# Interface edits in a minibinder against peptidase M20 domain-containing protein C757.05c

The target was peptidase M20 domain-containing protein C757.05c from *Schizosaccharomyces pombe*.

Target sequence: GPLNFGYLSWGQHSILEQDSVQLISHQSLLPAGDNLISLHKSLVEIESLGGNEVNVSDFLKSYLESKGLTVELQRVSSNPTVRDNVYAYLGSQRNTKVVLTSHIDTVNPFLPYYIEGDKIHGRGSCDAKSSVAAQIFAMLELMSEGKVQEGDLSLLFVVGEEIDGIGMKTVANKLNADWEVAIFGEPTENKLGVGHKGNFRFDVYAHGKACHSGYPQEGFSAIEFLLRQCVKLMDTDLPKSKLLGPSTINIGTIEGGAAANILAAEAKAEVFIRVAEDIETIRDIAEDLFDTEHSEIKVIQYSPPQYLDYDIPGMDTVVLAYATDIPYLSDRKMKIYLFGPGSIREAHGPNEYVTFSQLFEGLNGYKRMVMYNLR

Starting binder sequence: DKVEIEVTYNGRTYEYYFETPEKAIRFIKMLLRRLAKRGAKEVTITVTSEDPEELERLAEEIKEALEKLGYKSVEITVEGNKVTITAKE

Backbone model:
Amino acid sequence: GPLNFGYLSWGQHSILEQDSVQLISHQSLLPAGDNLISLHKSLVEIESLGGNEVNVSDFLKSYLESKGLTVELQRVSSNPTVRDNVYAYLGSQRNTKVVLTSHIDTVNPFLPYYIEGDKIHGRGSCDAKSSVAAQIFAMLELMSEGKVQEGDLSLLFVVGEEIDGIGMKTVANKLNADWEVAIFGEPTENKLGVGHKGNFRFDVYAHGKACHSGYPQEGFSAIEFLLRQCVKLMDTDLPKSKLLGPSTINIGTIEGGAAANILAAEAKAEVFIRVAEDIETIRDIAEDLFDTEHSEIKVIQYSPPQYLDYDIPGMDTVVLAYATDIPYLSDRKMKIYLFGPGSIREAHGPNEYVTFSQLFEGLNGYKRMVMYNLR
Amino acid sequence: DKVEIEVTYNGRTYEYYFETPEKAIRFIKMLLRRLAKRGAKEVTITVTSEDPEELERLAEEIKEALEKLGYKSVEITVEGNKVTITAKE
Repeated sequence: GPLNFGYLSWGQHSILEQDSVQLISHQSLLPAGDNLISLHKSLVEIESLGGNEVNVSDFLKSYLESKGLTVELQRVSSNPTVRDNVYAYLGSQRNTKVVLTSHIDTVNPFLPYYIEGDKIHGRGSCDAKSSVAAQIFAMLELMSEGKVQEGDLSLLFVVGEEIDGIGMKTVANKLNADWEVAIFGEPTENKLGVGHKGNFRFDVYAHGKACHSGYPQEGFSAIEFLLRQCVKLMDTDLPKSKLLGPSTINIGTIEGGAAANILAAEAKAEVFIRVAEDIETIRDIAEDLFDTEHSEIKVIQYSPPQYLDYDIPGMDTVVLAYATDIPYLSDRKMKIYLFGPGSIREAHGPNEYVTFSQLFEGLNGYKRMVMYNLR
Repeated sequence: DKVEIEVTYNGRTYEYYFETPEKAIRFIKMLLRRLAKRGAKEVTITVTSEDPEELERLAEEIKEALEKLGYKSVEITVEGNKVTITAKE
């Protein structure tokens, strides 16, 4: 088949040892070409740009049912388009000890599937259809090995992670399934994410009183005020986390004024703080500096940092700079892991790819994580 | 010289990490003033340091800051390389 190359054949050509049920009845093995790489190909070839996920949800329902799983489609929205989360488990027990979860939407634009050397290209090939495929095969292999049974493990695939988070919001509010452990799939280069920083983004609008610059006592410079307050912010020692590193401040834009000989009546800055710890105190600091008689703040983004479980022996760890859907479930009393194939550095770009070895290592990683947590 | 501090208020615990005790105390004093202004009725601070002199100094400075802010009950518990300071209004 199409997988006879790579590392000189990625193991063996016989599929009997990986899925004995698959070879006993080939009429029940739909779709054809049933291995990790062919599933990944099928997922990547289905366009699922954010807001347009229905075809991949329908594919997953059919695929997972063909493997003997019970599948629920959870309606997230019907307007303007149907958008369904996919929840799958063995038998009738909807509550499981472990859930493997990832998102099925991708960023724009669609990029076609192709293989070049050891790289599998396509939109979503890394983020996050690599995790989806690896998680599915982790479950299927553990089932065929007799290592998981009803109540042990489920799969949860959600819409909208890259745009609005509506899929996981709907899970949190309405799925009504309980888990002791959730394993989220995102590109972490097959390392355990220890957490990710929060996001505090805000605009500052400063107001002054225009006058001739030769008589500054007759006015108030919005630019001078804004600059001084921005320097005070940059000089503030913001919280630092042992696991996540420092909080960082970026004054992304600054503008104002009309002419060199006129005190500025208006000024604006756009500020983005990557939050390592204690977003509430960082907000208090920003409000003290900028919510004054001379200025106000407009909050654009406000999400606290997320800390994760990483207690699996022998697995490397990483701090992540990107946000995930994890916060929608962070109030639950459960372990939460983050792990998946590939690098975020390539994931949203024009040359998105994942490698064959990253996929298989991801598969093995998910199996290891599931077995660790079923003890 | 690195210092770890945990602060608990309103049922949430925050973990901080500092390169020097000077940065730690500067931040913690600022934080405690803000928590008091927000009306925090009880604050728990746990300081971890491998330097006993540094641990004692940080604990004393935190206690003084809390008392200055008007907390009427400030209790200190020592356990190995950790000091826990609990303040109530």

All structures and binding outcomes described here were computational predictions, and none was measured experimentally.

## The second strand and the middle of the first helix

The first candidate, Y16W/L35I, had weaker predicted binding than the starting design, which served as the initial reference. Tyr16, on the binder's second strand, had lain against target Pro239, Glu277 and Asp278 and hydrogen-bonded to Asp278, while binder Leu35, on the first helix, had no stable contact. The edited binder could not be placed reliably. Losing the tyrosine hydroxyl may have mattered, but neither edit was isolated.

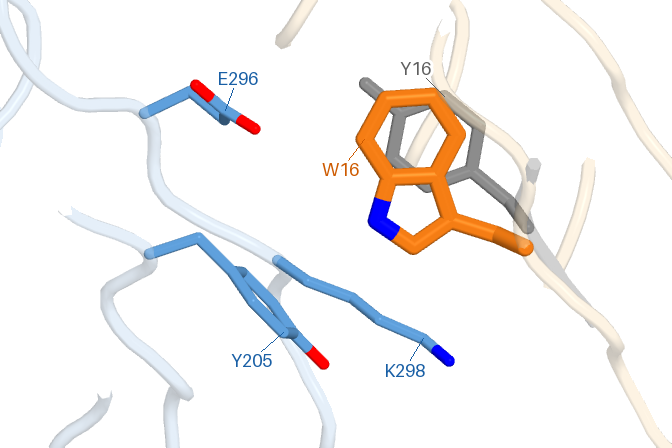
Y16W near target Tyr205, Glu296 and Lys298, with the old binder overlaid on the new pose (old side chain gray, new orange, target residues blue). Throughout, dashed lines are the polar contacts of just the one model drawn; the text follows the consensus of the predictions, so the two can differ.

Predicted affinity also fell with M30F/L35I. On the binder's first helix, Met30 had rested against Thr281 and Ile285 of a target helix. A rigid ring might fit there less readily than flexible methionine, although the new complex was too uncertain to show this.

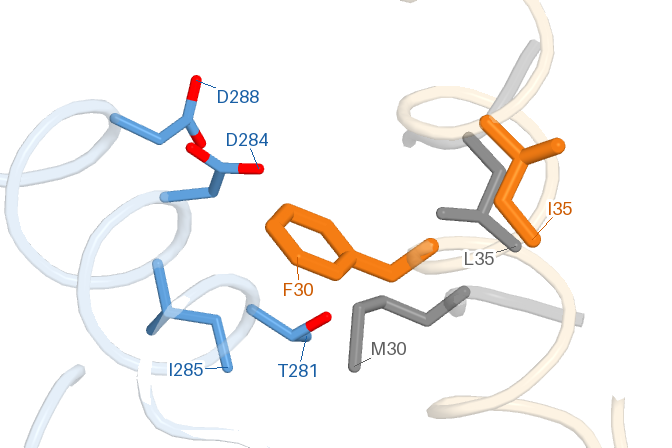
M30F/L35I with target Thr281, Asp284, Ile285 and Asp288.

With F27W/L35I, predicted affinity rose sharply, and this candidate became the reference. Binder Phe27 had touched only target Pro239, whereas the larger tryptophan also reached Thr281 and Ile285, spanning the target's loop and helix. That broader packing probably helped, since binder Ile35 still had no lasting contact, though the edits were not separated. Elsewhere, binder Arg12 gained a salt bridge to target Glu280, and binder Tyr17 lost contact with target Lys242.

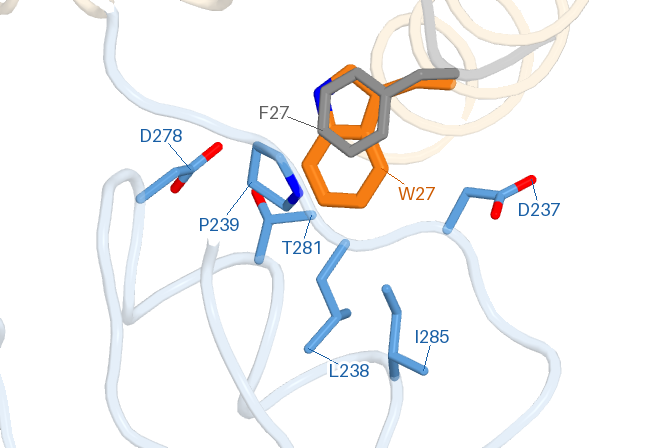
F27W with target Pro239, Asp278, Thr281 and Ile285.

W27F/M30I made predicted binding much weaker. Both edits replaced binder side chains that had covered target Thr281 and Ile285, introducing a smaller ring and a shorter, branched chain. Poorer coverage of that patch was a plausible cause, but no dependable arrangement emerged.

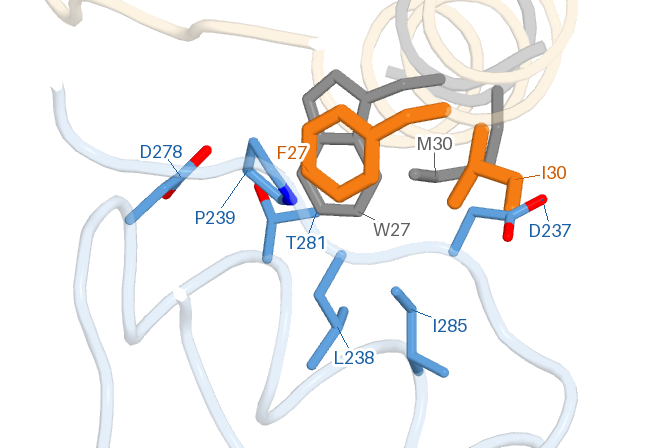
W27F/M30I with target Pro239, Thr281 and Ile285.

## The first helix between the target's loop and helix

R26Y alone caused a large fall in predicted affinity. Arg26, on the binder's first helix, had formed a salt bridge with Asp237 in the target loop, a pairing that neutral tyrosine cannot supply. The binder's position became uncertain, suggesting that this version of the design relied on the charge pair.

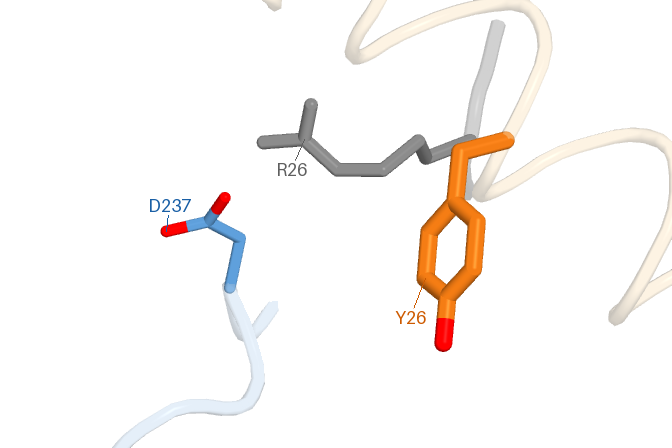
R26Y beside target Asp237.

Predicted binding was also far weaker for K23H/W27F. Lys23, early in the binder's first helix, had leaned on target Asp237, and binder Trp27 had linked target Pro239 to the target helix. Shortening both side chains may have loosened the hold on the loop, although the new contacts could not be established.

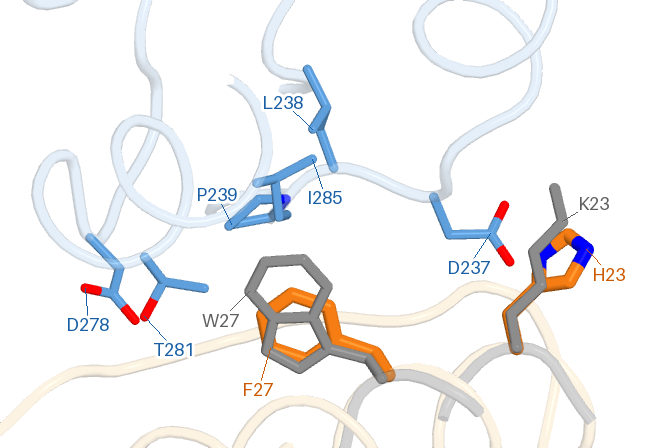
K23H/W27F with target Asp237, Pro239, Thr281 and Ile285.

For W27F/M30Y, predicted affinity fell steeply. Binder Phe27 kept target Pro239 and Thr281 but no longer reached Ile285. Binder Tyr30 preserved methionine's packing and added hydrogen bonds to target Asp288 and the backbone of Ile285, while binder Arg38 lost its hydrogen bond to target Thr281. The new polar bonds apparently did not offset the other changes.

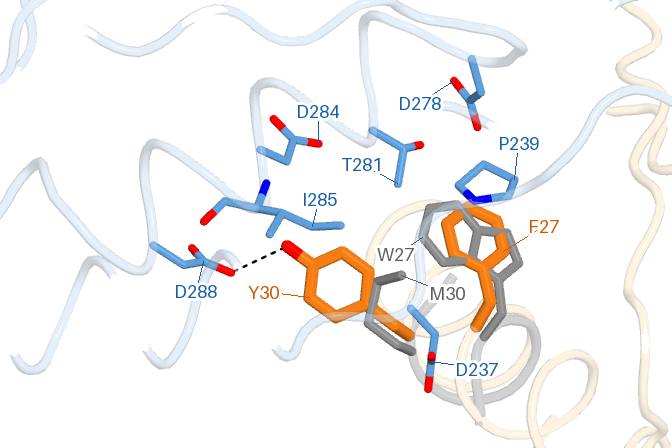
W27F/M30Y with target Pro239, Thr281, Ile285 and Asp288.

K2E/E22R/R26Y gave slightly stronger predicted binding, and all three edits joined the reference. In a binder loop, Glu2 formed a salt bridge with target Lys240, where the like-charged Lys2 had made no stable contact. Binder position 22 had no regular partner before or after. Binder Tyr26 exchanged arginine's bridge to target Asp237 for packing against Thr236, Ile285 and Leu289 and a hydrogen bond to Asp288.

The binder also shifted, bringing its Tyr17, Phe18 and Trp27 against target Lys242, Leu238 and Asp278, respectively. Its Glu4 and Arg12 lost their salt bridges, and its Tyr14 left target Asp278. Because R26Y alone had been unfavorable, the tyrosine seemed to need its accompanying edits, perhaps the new anchor at position 2.

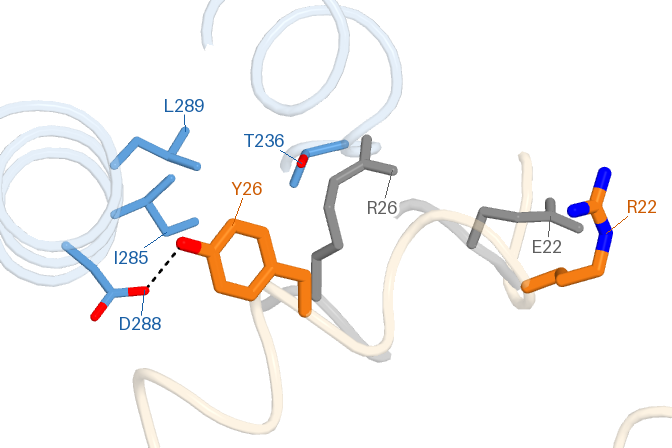
E22R/R26Y with target Thr236, Ile285, Asp288 and Leu289, the old binder overlaid on the new pose.

E2K/Y26R/W27F left predicted binding far weaker than that of the new reference. Binder position 2 lost its bridge to target Lys240, binder Arg26 returned to target Asp237, and binder Phe27 touched only target Pro239. The binder moved again and recovered some earlier contacts, but its positions 26 and 27 both let go of the target helix, which may explain the decline.

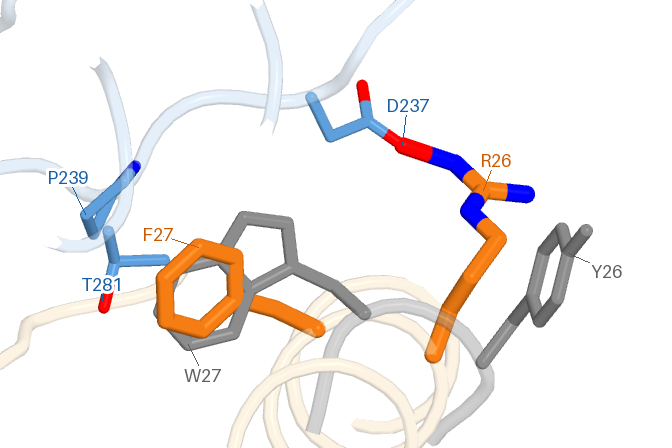
Y26R/W27F with target Asp237, Pro239 and Thr281, the old binder overlaid on the new pose.

## The Ile285 patch of the target and its acidic rim

Predicted affinity fell with Y26W/W27F/M30I. Binder Trp26 covered the same target residues as tyrosine but lacked the hydrogen bond to target Asp288. Binder Phe27 retained all of tryptophan's partners, and binder Ile30 traded target Asp288 for Thr281. Farther along the helix, binder Arg34 settled against target Asp284, losing a salt bridge to Asp278 and a hydrogen bond to Thr281. The lost polar bonds offered a possible explanation, though no single edit could be blamed.

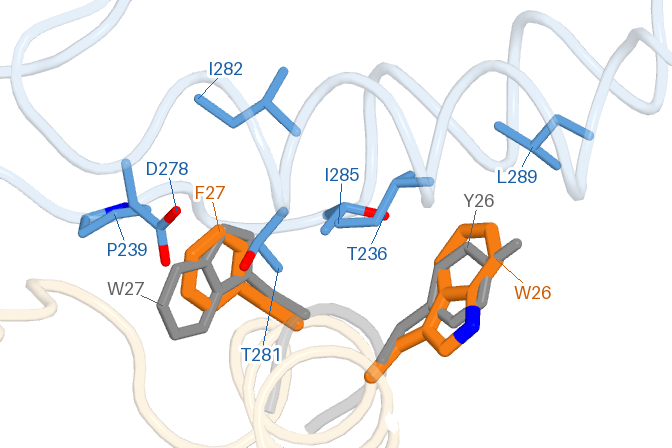
Y26W/W27F with target Thr236, Pro239, Thr281, Ile285 and Leu289.

On its own, W27F produced much weaker predicted binding. Binder Trp27 had contacted target Pro239, Asp278, Thr281 and Ile285, and with phenylalanine the complex could not be modelled with confidence. The larger ring therefore mattered in this reference, possibly by steadying the binder across the loop and helix.

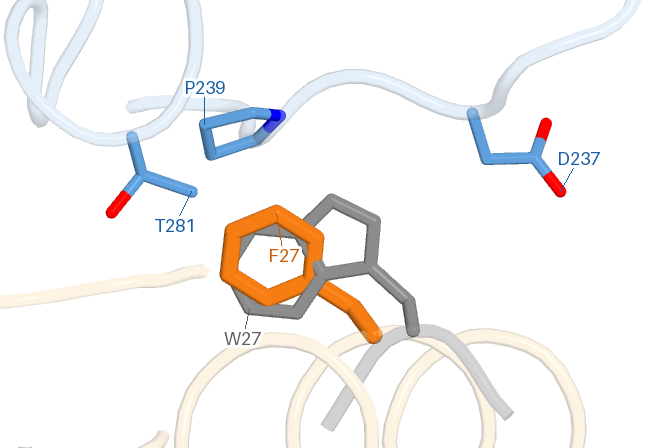
W27F with target Asp237, Pro239 and Thr281, the old binder overlaid on the new pose.

R12E/M30I/E54A brought another large fall in predicted affinity. Binder Ile30 touched target Asp284, Ile285 and Asp288 just as methionine had, and binder positions 12 (second strand) and 54 (second helix) had no persistent contacts in either form. Binder Arg34 lost a salt bridge to target Glu280, but otherwise the contacts did little to explain so large an effect.

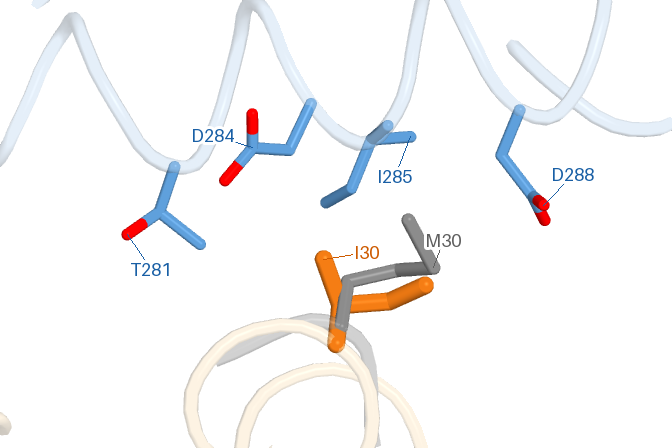
M30I with target Thr281, Asp284, Ile285 and Asp288.

With E15T/W27F/K37R, predicted binding was stronger, and the candidate became the reference. On the binder's second strand, Glu15 had only grazed target Glu277, and Thr15 made no stable contact. Binder Phe27 kept all of tryptophan's partners. In the first helix, binder Arg37 formed a salt bridge to target Asp284 that lysine had not made. This bridge, or the removal of a negative charge near target Glu277, may have compensated for the smaller ring, which had been costly alone.

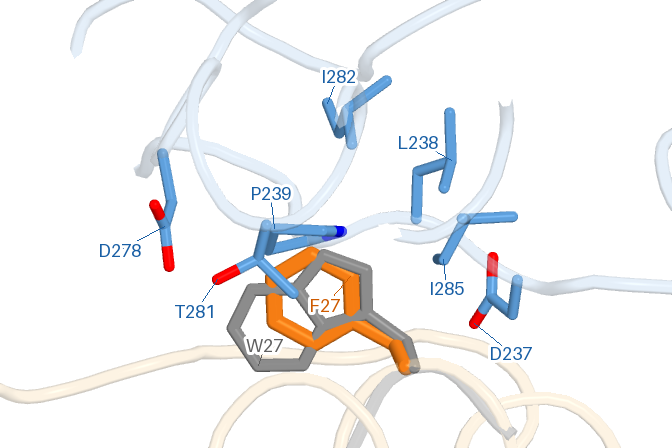
W27F with target Pro239, Asp278, Thr281 and Ile285.

Predicted affinity fell sharply with Y26R/F27L/L31N. The edits removed both binder rings that had met target Ile285, along with the tyrosine's hydrogen bond to target Asp288. They also put a polar side chain at binder position 31, where leucine had lightly brushed target Asp278 and Thr281. Lost aromatic packing was a likely cause, but the resulting placement was too uncertain to confirm it.

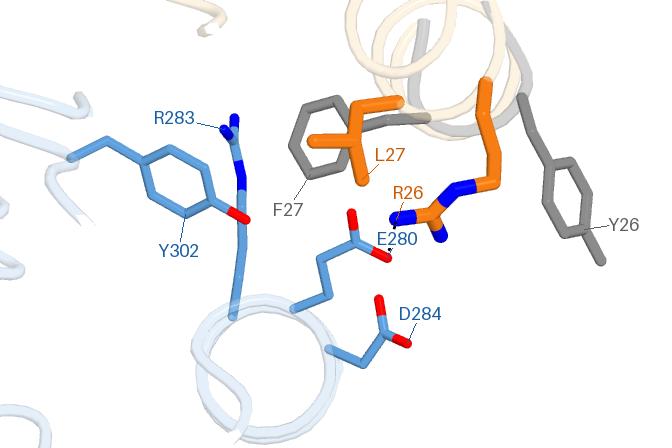
Y26R/F27L with target Glu280, Arg283, Asp284 and Tyr302, the old binder overlaid on the new pose.

## The interface as a whole

The best design was the E15T/W27F/K37R candidate, whose predicted binding was far stronger than that of the start and whose interface was modelled with confidence. With position 27 restored to phenylalanine, its net edits were K2E/E15T/E22R/R26Y/L35I/K37R.

Final binder sequence: DEVEIEVTYNGRTYTYYFETPRKAIYFIKMLLRRIARRGAKEVTITVTSEDPEELERLAEEIKEALEKLGYKSVEITVEGNKVTITAKE

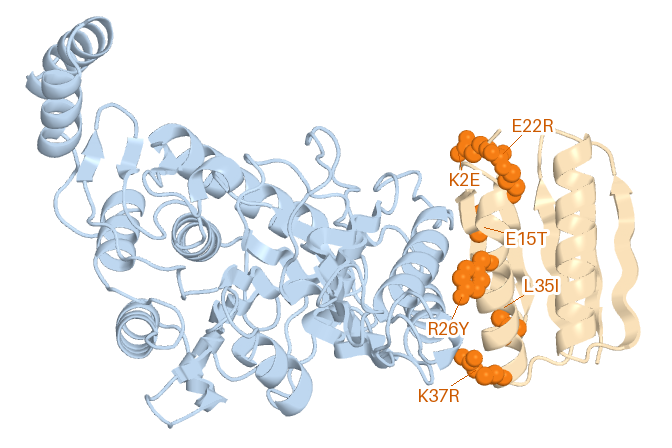
The final complex, with the target pale blue, the binder pale orange and side chains that differ from the start as orange spheres.

Along the target's loops, the predictions favored a mixture of backbone bonds, rings and acidic side chains. Binder Tyr17 paired backbone to backbone with target Lys240, whose charge was met by binder Glu2 and Glu19. Binder Glu19, Thr20 and Lys23 hydrogen-bonded to target Asp237, while binder Tyr16 and Phe18 lay against target Pro239.

At the target helix, the predictions favored nonpolar packing bordered by positive charge. On the binder, this meant tyrosine at 26, supported by its accompanying edits, an aromatic ring at 27 reaching from target Pro239 to Ile285, and methionine at 30. Binder arginines at 33, 34, 37 and 38 matched target Asp278, Glu280, Asp284 and Asp288.

The predictions disfavored every candidate that replaced binder Tyr16 or Met30 or removed the ring at 27, although these edits always came with others. They also argued against transferring an edit without its context: R26Y and W27F each greatly weakened predicted binding alone, yet each belonged to a combination that strengthened it.